The target is a DUF433 domain-containing protein from Alphaproteobacteria.

Target sequence: MTIKVAVRSDVVCDPTVMSGDPVVRGTRVPAETILAYLRAGYSAQEIFTDYPSLPIDGIDAVIRWAEATHGADWRSPETAAADR

Starting minibinder: PRSLAELVEEVARKSPEEHPAVLREFLAGAREEDLDRFREELRRIVRESPEQRRRVRRLFRALGFFSESVDDPEIRRLTIALTEILVVEEAAQ

Predicted structure:
Amino acid sequence: MTIKVAVRSDVVCDPTVMSGDPVVRGTRVPAETILAYLRAGYSAQEIFTDYPSLPIDGIDAVIRWAEATHGADWRSPETAAADR
Amino acid sequence: PRSLAELVEEVARKSPEEHPAVLREFLAGAREEDLDRFREELRRIVRESPEQRRRVRRLFRALGFFSESVDDPEIRRLTIALTEILVVEEAAQ
Repeated sequence: MTIKVAVRSDVVCDPTVMSGDPVVRGTRVPAETILAYLRAGYSAQEIFTDYPSLPIDGIDAVIRWAEATHGADWRSPETAAADR
Repeated sequence: PRSLAELVEEVARKSPEEHPAVLREFLAGAREEDLDRFREELRRIVRESPEQRRRVRRLFRALGFFSESVDDPEIRRLTIALTEILVVEEAAQ
């Protein structure tokens, strides 16, 4: 019996892929674009429709990357400046 | 440089197979200083009508598919920036 460790998707900067821009590993999908969708409130289904090459856990990978890059409050940059 | 309104109309008129060529031509003629103008144009477009909002949504999909095929770094950067503008401005409506 072997213990298997699942390999989670991640966001990587590889100089040979998109000039090192952060992408979801194994794809050419920019992490910053997925982050913009998430901040704007688009559903996972809408994201997968527009970027079908994403692995099933690719959005989770972007979320972890966003937390590492922008902190725990990454999802909701203060948009209430207009105070609706 | 071409206006964002013209791009939205052209993408709506043309088939998905034609979209990469349309986008490449538009973005090759664009510069980073055009991004503020594109943002203002988009705000106007999404407020004009439900039909214009649908056309903008079609542009989203075309850009998504295009972005994975782009090799030119400047065109790729503009593609990312334009997509972020579109996503933010459409959601704000």

All structures and binding effects here are computed, not measured, and may be mistaken.

True or false: the V87L mutant and the starting design bind about equally? False; the mutant is predicted to bind worse. Val87, in binder helix 5, rests against the target's Tyr37 and Tyr42. Leucine adds contact with Ala36 and a backbone hydrogen bond to Tyr42, so the contacts alone don't explain the loss. The start remains the baseline.

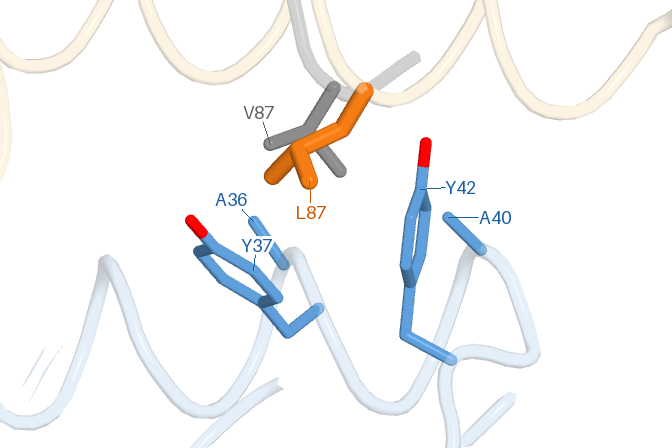
V87L, with the old side chain gray, the new one orange, and target residues Ala36, Tyr37, Ala40 and Tyr42 blue. The close-ups each come from a single predicted structure, whose polar contacts are dashed; the text counts only contacts that most of the models share.

Would I80M strengthen the binder's grip? Yes, modelled binding strengthens, and this mutant becomes the baseline. Both side chains reach from helix 5 to the target's Pro30, though flexible methionine may fit its ring better. Binder Glu84 also loses its proximity to the like-charged target Glu32, which may help, while binder Arg76 loses a hydrogen bond to the target's Met18 backbone.

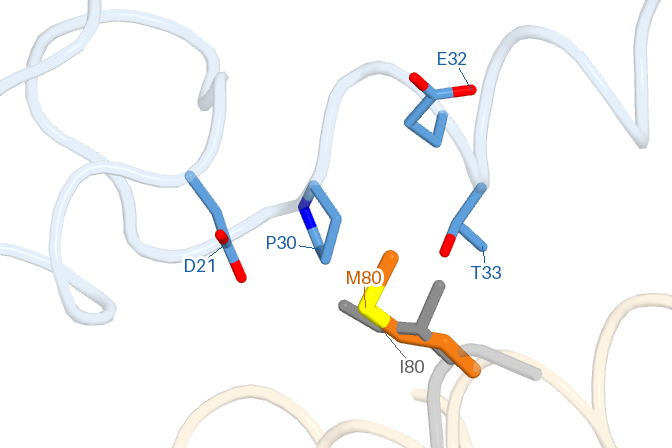
I80M beside target residues Asp21, Pro30, Glu32 and Thr33.

Do R61Y and T83F together reduce affinity? Yes, predicted affinity falls sharply, and neither is kept. Arg61 in helix 4 grazes the target's Thr49 and Asp50, while Thr83 in helix 5 skims its Thr33, Tyr37 and Tyr51. The rings may be too bulky, but the mutant cannot be placed reliably on the target.

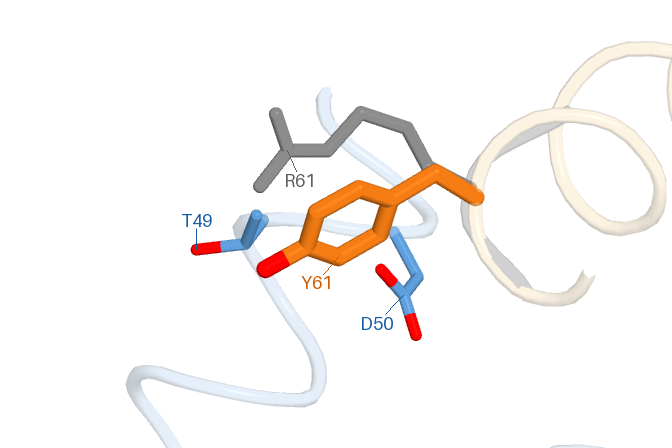
R61Y laid onto the baseline's pose, near target residues Thr49 and Asp50.

How does F60L compare with the baseline? It is predicted to bind far better and is carried forward. Like phenylalanine, leucine at this helix 4 position meets the target's Tyr42, and binder Arg61 and Phe65 now settle against target Asp50. A smaller side chain may let the helix sit more snugly.

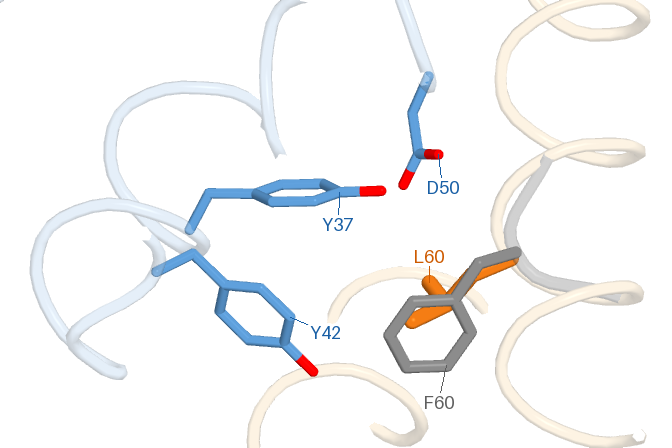
F60L with target residues Tyr37, Tyr42 and Asp50.

Are K14A and S67I together expected to increase affinity? Yes, an increase is expected, and both join the baseline. Binder loop position 14 makes no lasting target contact either way. In helix 4, Ser67 only brushes the target's Tyr51, whereas isoleucine lies against its Met18 and Pro30. This hydrophobic contact plausibly helps, although neither change is tested alone. Binder Leu60 eases away from target Tyr42.

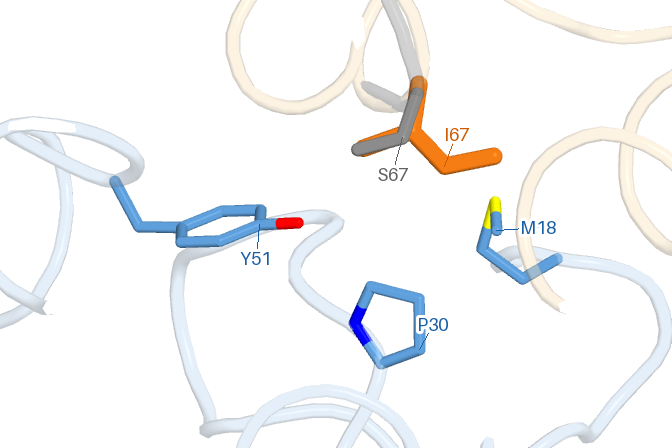
S67I with target residues Met18, Pro30 and Tyr51.

Is it true that a mutant with L60T and E90W binds about as well as the baseline? Yes, the predictions are about equal, so the baseline stands. Threonine, like Leu60, only grazes the target's Tyr37 and Asp50. In helix 5, tryptophan replaces Glu90's hydrogen bond to target Tyr42 with packing, perhaps an even trade.

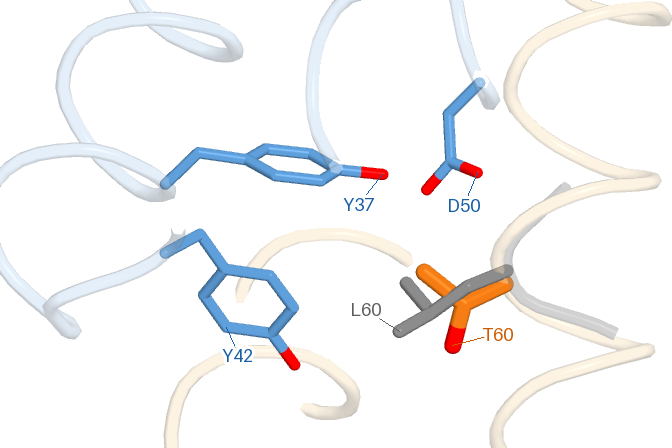
L60T near target residues Tyr37, Tyr42 and Asp50.

Would R61Y with T83Y tighten the grip? No, the computed grip is far weaker, and both are dropped. In the baseline, Arg61 leans on target Asp50 and Thr83 lightly meets target Thr33, Tyr37 and Tyr51. The mutant yields no trustworthy pose. Position 83 may lack room for a ring, but its effect cannot be separated from that of R61Y.

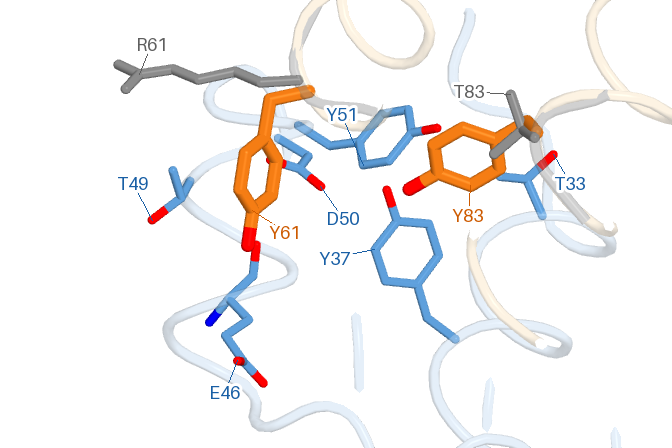
R61Y and T83Y laid onto the baseline's pose, with target residues including Thr33, Tyr37, Asp50 and Tyr51.

Does F65Y reduce affinity? No, predicted affinity seems steady, and Phe65 stays. Either ring in helix 4 covers the target's Asp50 and Pro52, so the hydroxyl appears to add little. Binder Arg57 loses its salt bridge to Asp50 without an evident net cost.

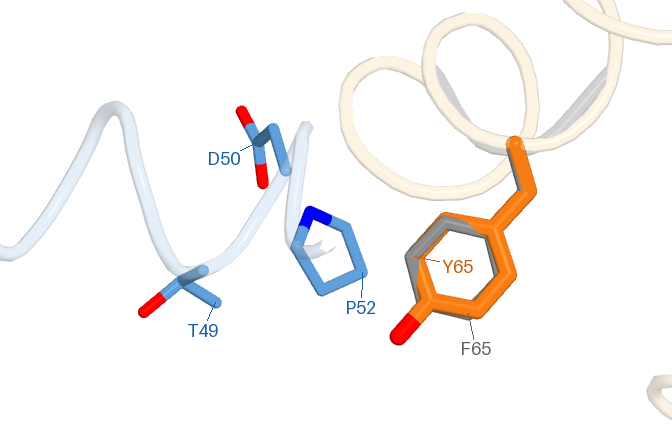
F65Y beside target residues Thr49, Asp50 and Pro52.

How does the binder fare with R61E and E90D? It probably matches the baseline, which is retained. Glutamate, like Arg61, lies against target Asp50, and the shorter Asp90 preserves the hydrogen bond to target Tyr42. A positive charge at position 61 seems dispensable, even beside an acidic residue.

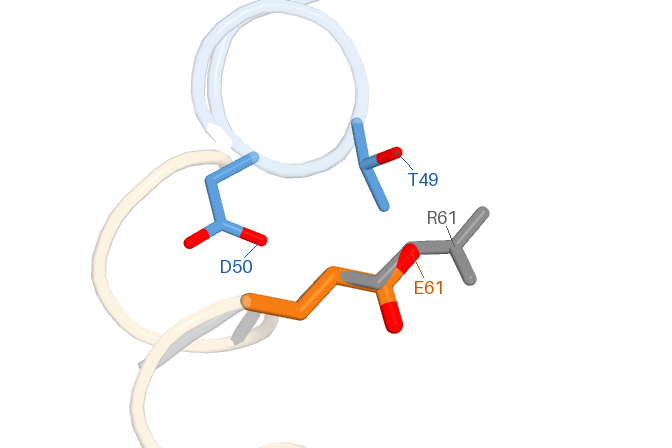
R61E with target residues Thr49 and Asp50.

Should F65S with M80L raise affinity? No; a large decrease is expected, and both are discarded. Serine gives up Phe65's contact with target Pro52 and scarcely reaches Asp50, while leucine, like Met80, still meets target Pro30. Losing the broad hydrophobic ring is the likelier cause, though M80L may contribute.

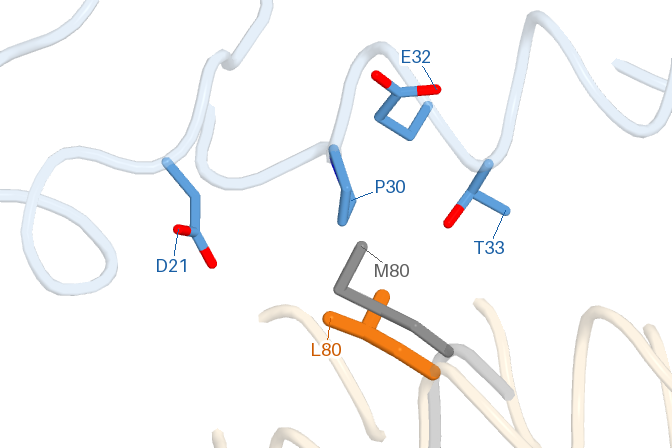
M80L beside target residues Asp21, Pro30, Glu32 and Thr33.

True or false: V87Y leaves binding about the same? False; modelled binding is far worse, so valine stays. Val87 nestles against the target's Tyr37 and Tyr42 and makes a backbone hydrogen bond to the latter. Tyrosine may be too large here, but there is no dependable pose to confirm it.

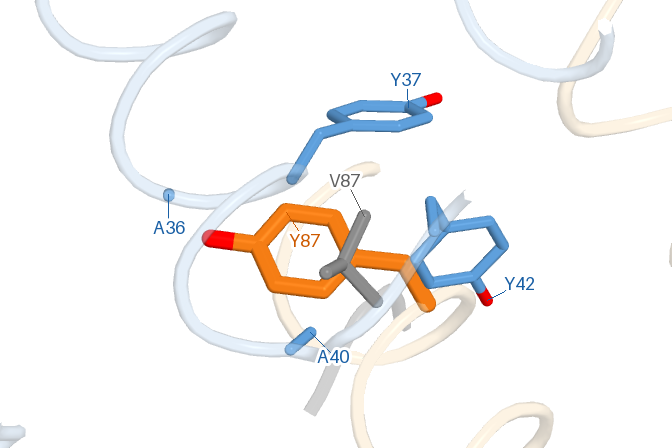
V87Y with target residues Ala36, Tyr37, Ala40 and Tyr42.

Would F65L with E90R strengthen the hold on the target? No, predicted binding stays roughly where it was, and neither is adopted. Leucine keeps the contact with target Pro52 but not Asp50, suggesting that covering the proline matters more. Arginine loses Glu90's hydrogen bond to target Tyr42, while binder Leu60 regains packing there.

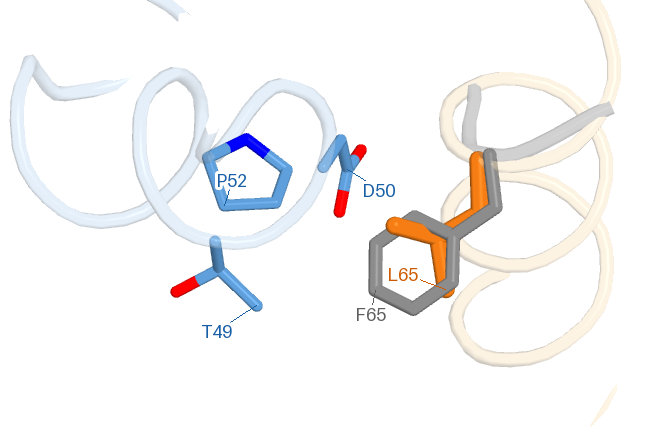
F65L near target residues Thr49, Asp50 and Pro52.

Does L86E lower affinity? Yes, computed affinity drops steeply, and leucine is retained. Leu86 in helix 5 hardly touches target Tyr42, and the mutant has no reliable placement, so contacts offer little explanation. A charge here might disturb the binder's own hydrophobic packing.

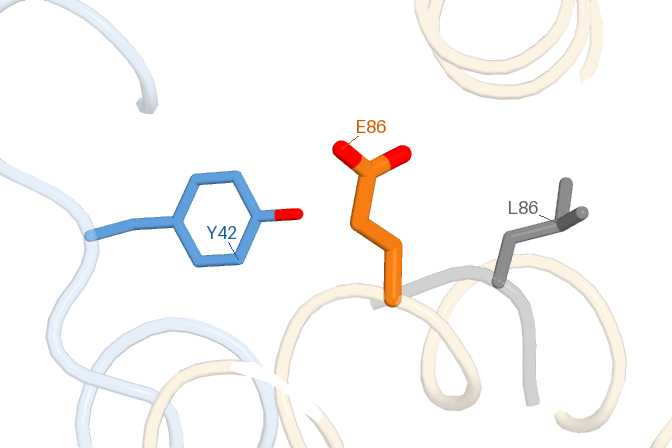
L86E laid onto the baseline's pose, with target residue Tyr42.

How do L60Y and V87F together affect the binder? The mutant probably underperforms the baseline by a wide margin and is set aside. Leu60 skims the target's Tyr37, Tyr42 and Asp50, and Val87 presses on the same tyrosines. Where the new rings sit is uncertain, but crowding would fit the earlier results at both positions.

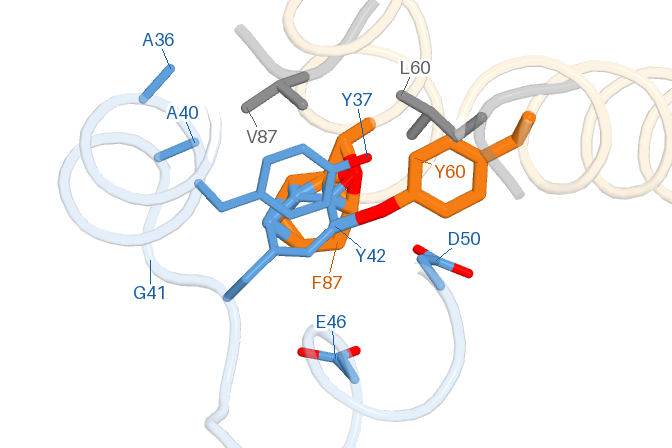
V87F and L60Y with target residues including Ala36, Tyr37, Tyr42 and Asp50.

Is L86I expected to increase affinity? No; little difference is expected, and the baseline holds. Isoleucine touches target Tyr42 as faintly as leucine does, while binder Leu60 gains packing against target Tyr37 and Tyr42. Taken with L86E, this suggests that hydrophobic character matters more than exact shape at position 86.

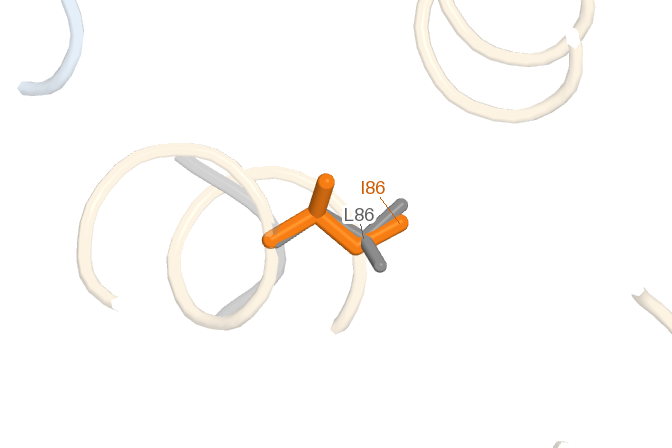
L86I, with no target residue close enough to be drawn.

Is it true that G64L with V70D binds about as well as the baseline? No, it is predicted to bind far worse and is not kept. In helix 4, Gly64 barely reaches the target's Asp50 and Tyr51; leucine presses on both and on Tyr37. Binder Met80 also gains contact with target Glu32. However, binder Arg61 and Phe65 lose their packing, and Asp70 lacks the backbone hydrogen bond that loop residue Val70 makes to target Arg28. Leucine may wedge the helix away, aspartate may unsettle the loop, or both.

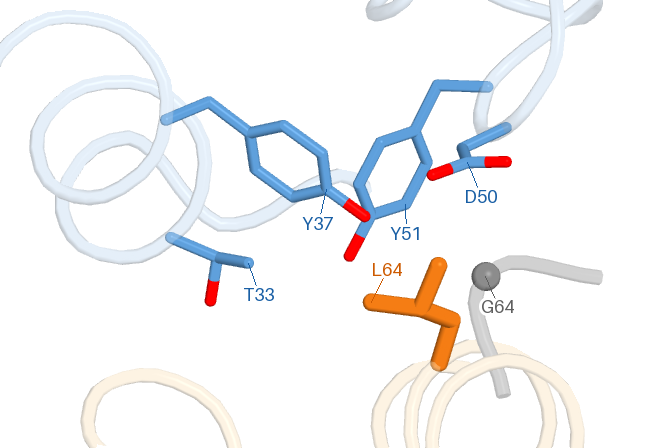
G64L among target residues Thr33, Tyr37, Asp50 and Tyr51.

Would R61Q strengthen the grip? No, modelled binding stays about level, and arginine remains. Glutamine keeps the contact with target Asp50 and adds a hydrogen bond to the Thr49 backbone, while binder Leu60 settles against target Tyr37 and Tyr42. The new bond may merely replace one with water.

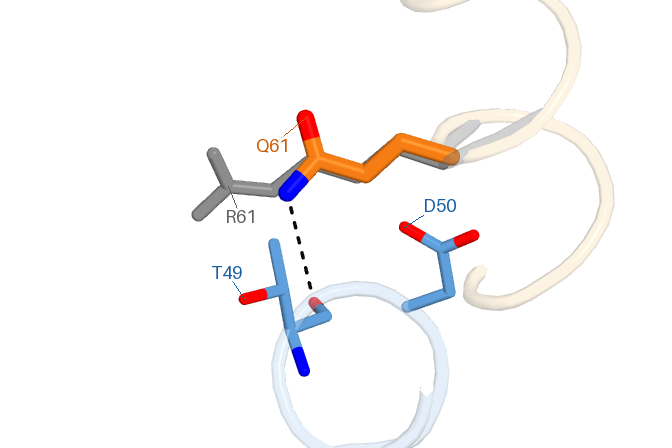
R61Q beside target residues Thr49 and Asp50.

Does R61H reduce affinity? No, predicted affinity seems steady, and the baseline is unchanged. Where arginine rests on target Asp50, histidine contacts both Thr49 and Asp50, hydrogen bonding to Asp50 and the Thr49 backbone. Binder Phe65 loses its packing against Asp50, possibly offsetting these gains.

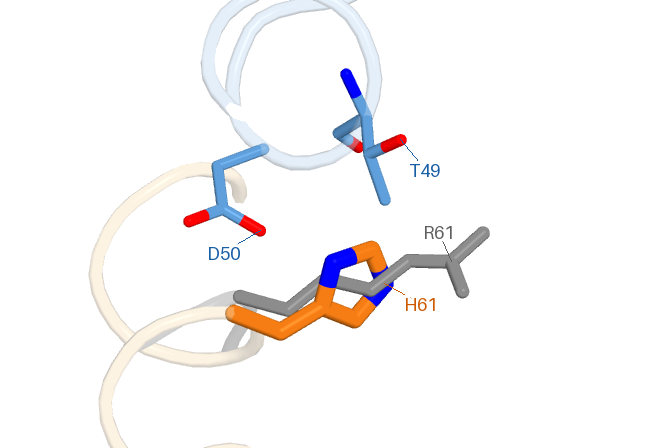
R61H beside target residues Thr49 and Asp50.

The best design carries K14A, F60L, S67I and I80M, and is predicted to bind far better than the start, with a confidently modelled interface.

Its sequence: PRSLAELVEEVARASPEEHPAVLREFLAGAREEDLDRFREELRRIVRESPEQRRRVRRLLRALGFFIESVDDPEIRRLTMALTEILVVEEAAQ

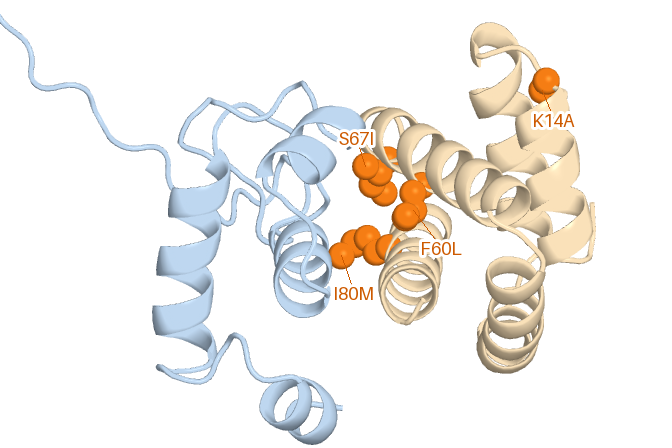
The whole final complex, with the target pale blue, the binder pale orange, and the side chains that differ from the start as orange spheres.

Against this target, the predictions favor well-sized hydrophobic side chains on binder helices 4 and 5. These are methionine at 80 against target Pro30, probably isoleucine at 67 against Met18 and Pro30, a ring or leucine at 65 over Pro52, and compact valine at 87 against Tyr37 and Tyr42. Position 60 does better with leucine than phenylalanine.

Polar contacts complete the modelled interface, though none is tested in isolation. Binder Glu68, Val70 and Asp71 hold target Arg28, and binder Arg57, Arg76 and Glu84 form salt bridges with target Asp50, Asp21 and Arg84, respectively. Binder positions 61 and 90 accept varied side chains without gain.

The predictions disfavor larger residues at 87 and glutamate at 86. On the less certain evidence of paired changes, they also disfavor rings at both 61 and 83, serine at 65 with leucine at 80, and leucine at 64 with aspartate at 70.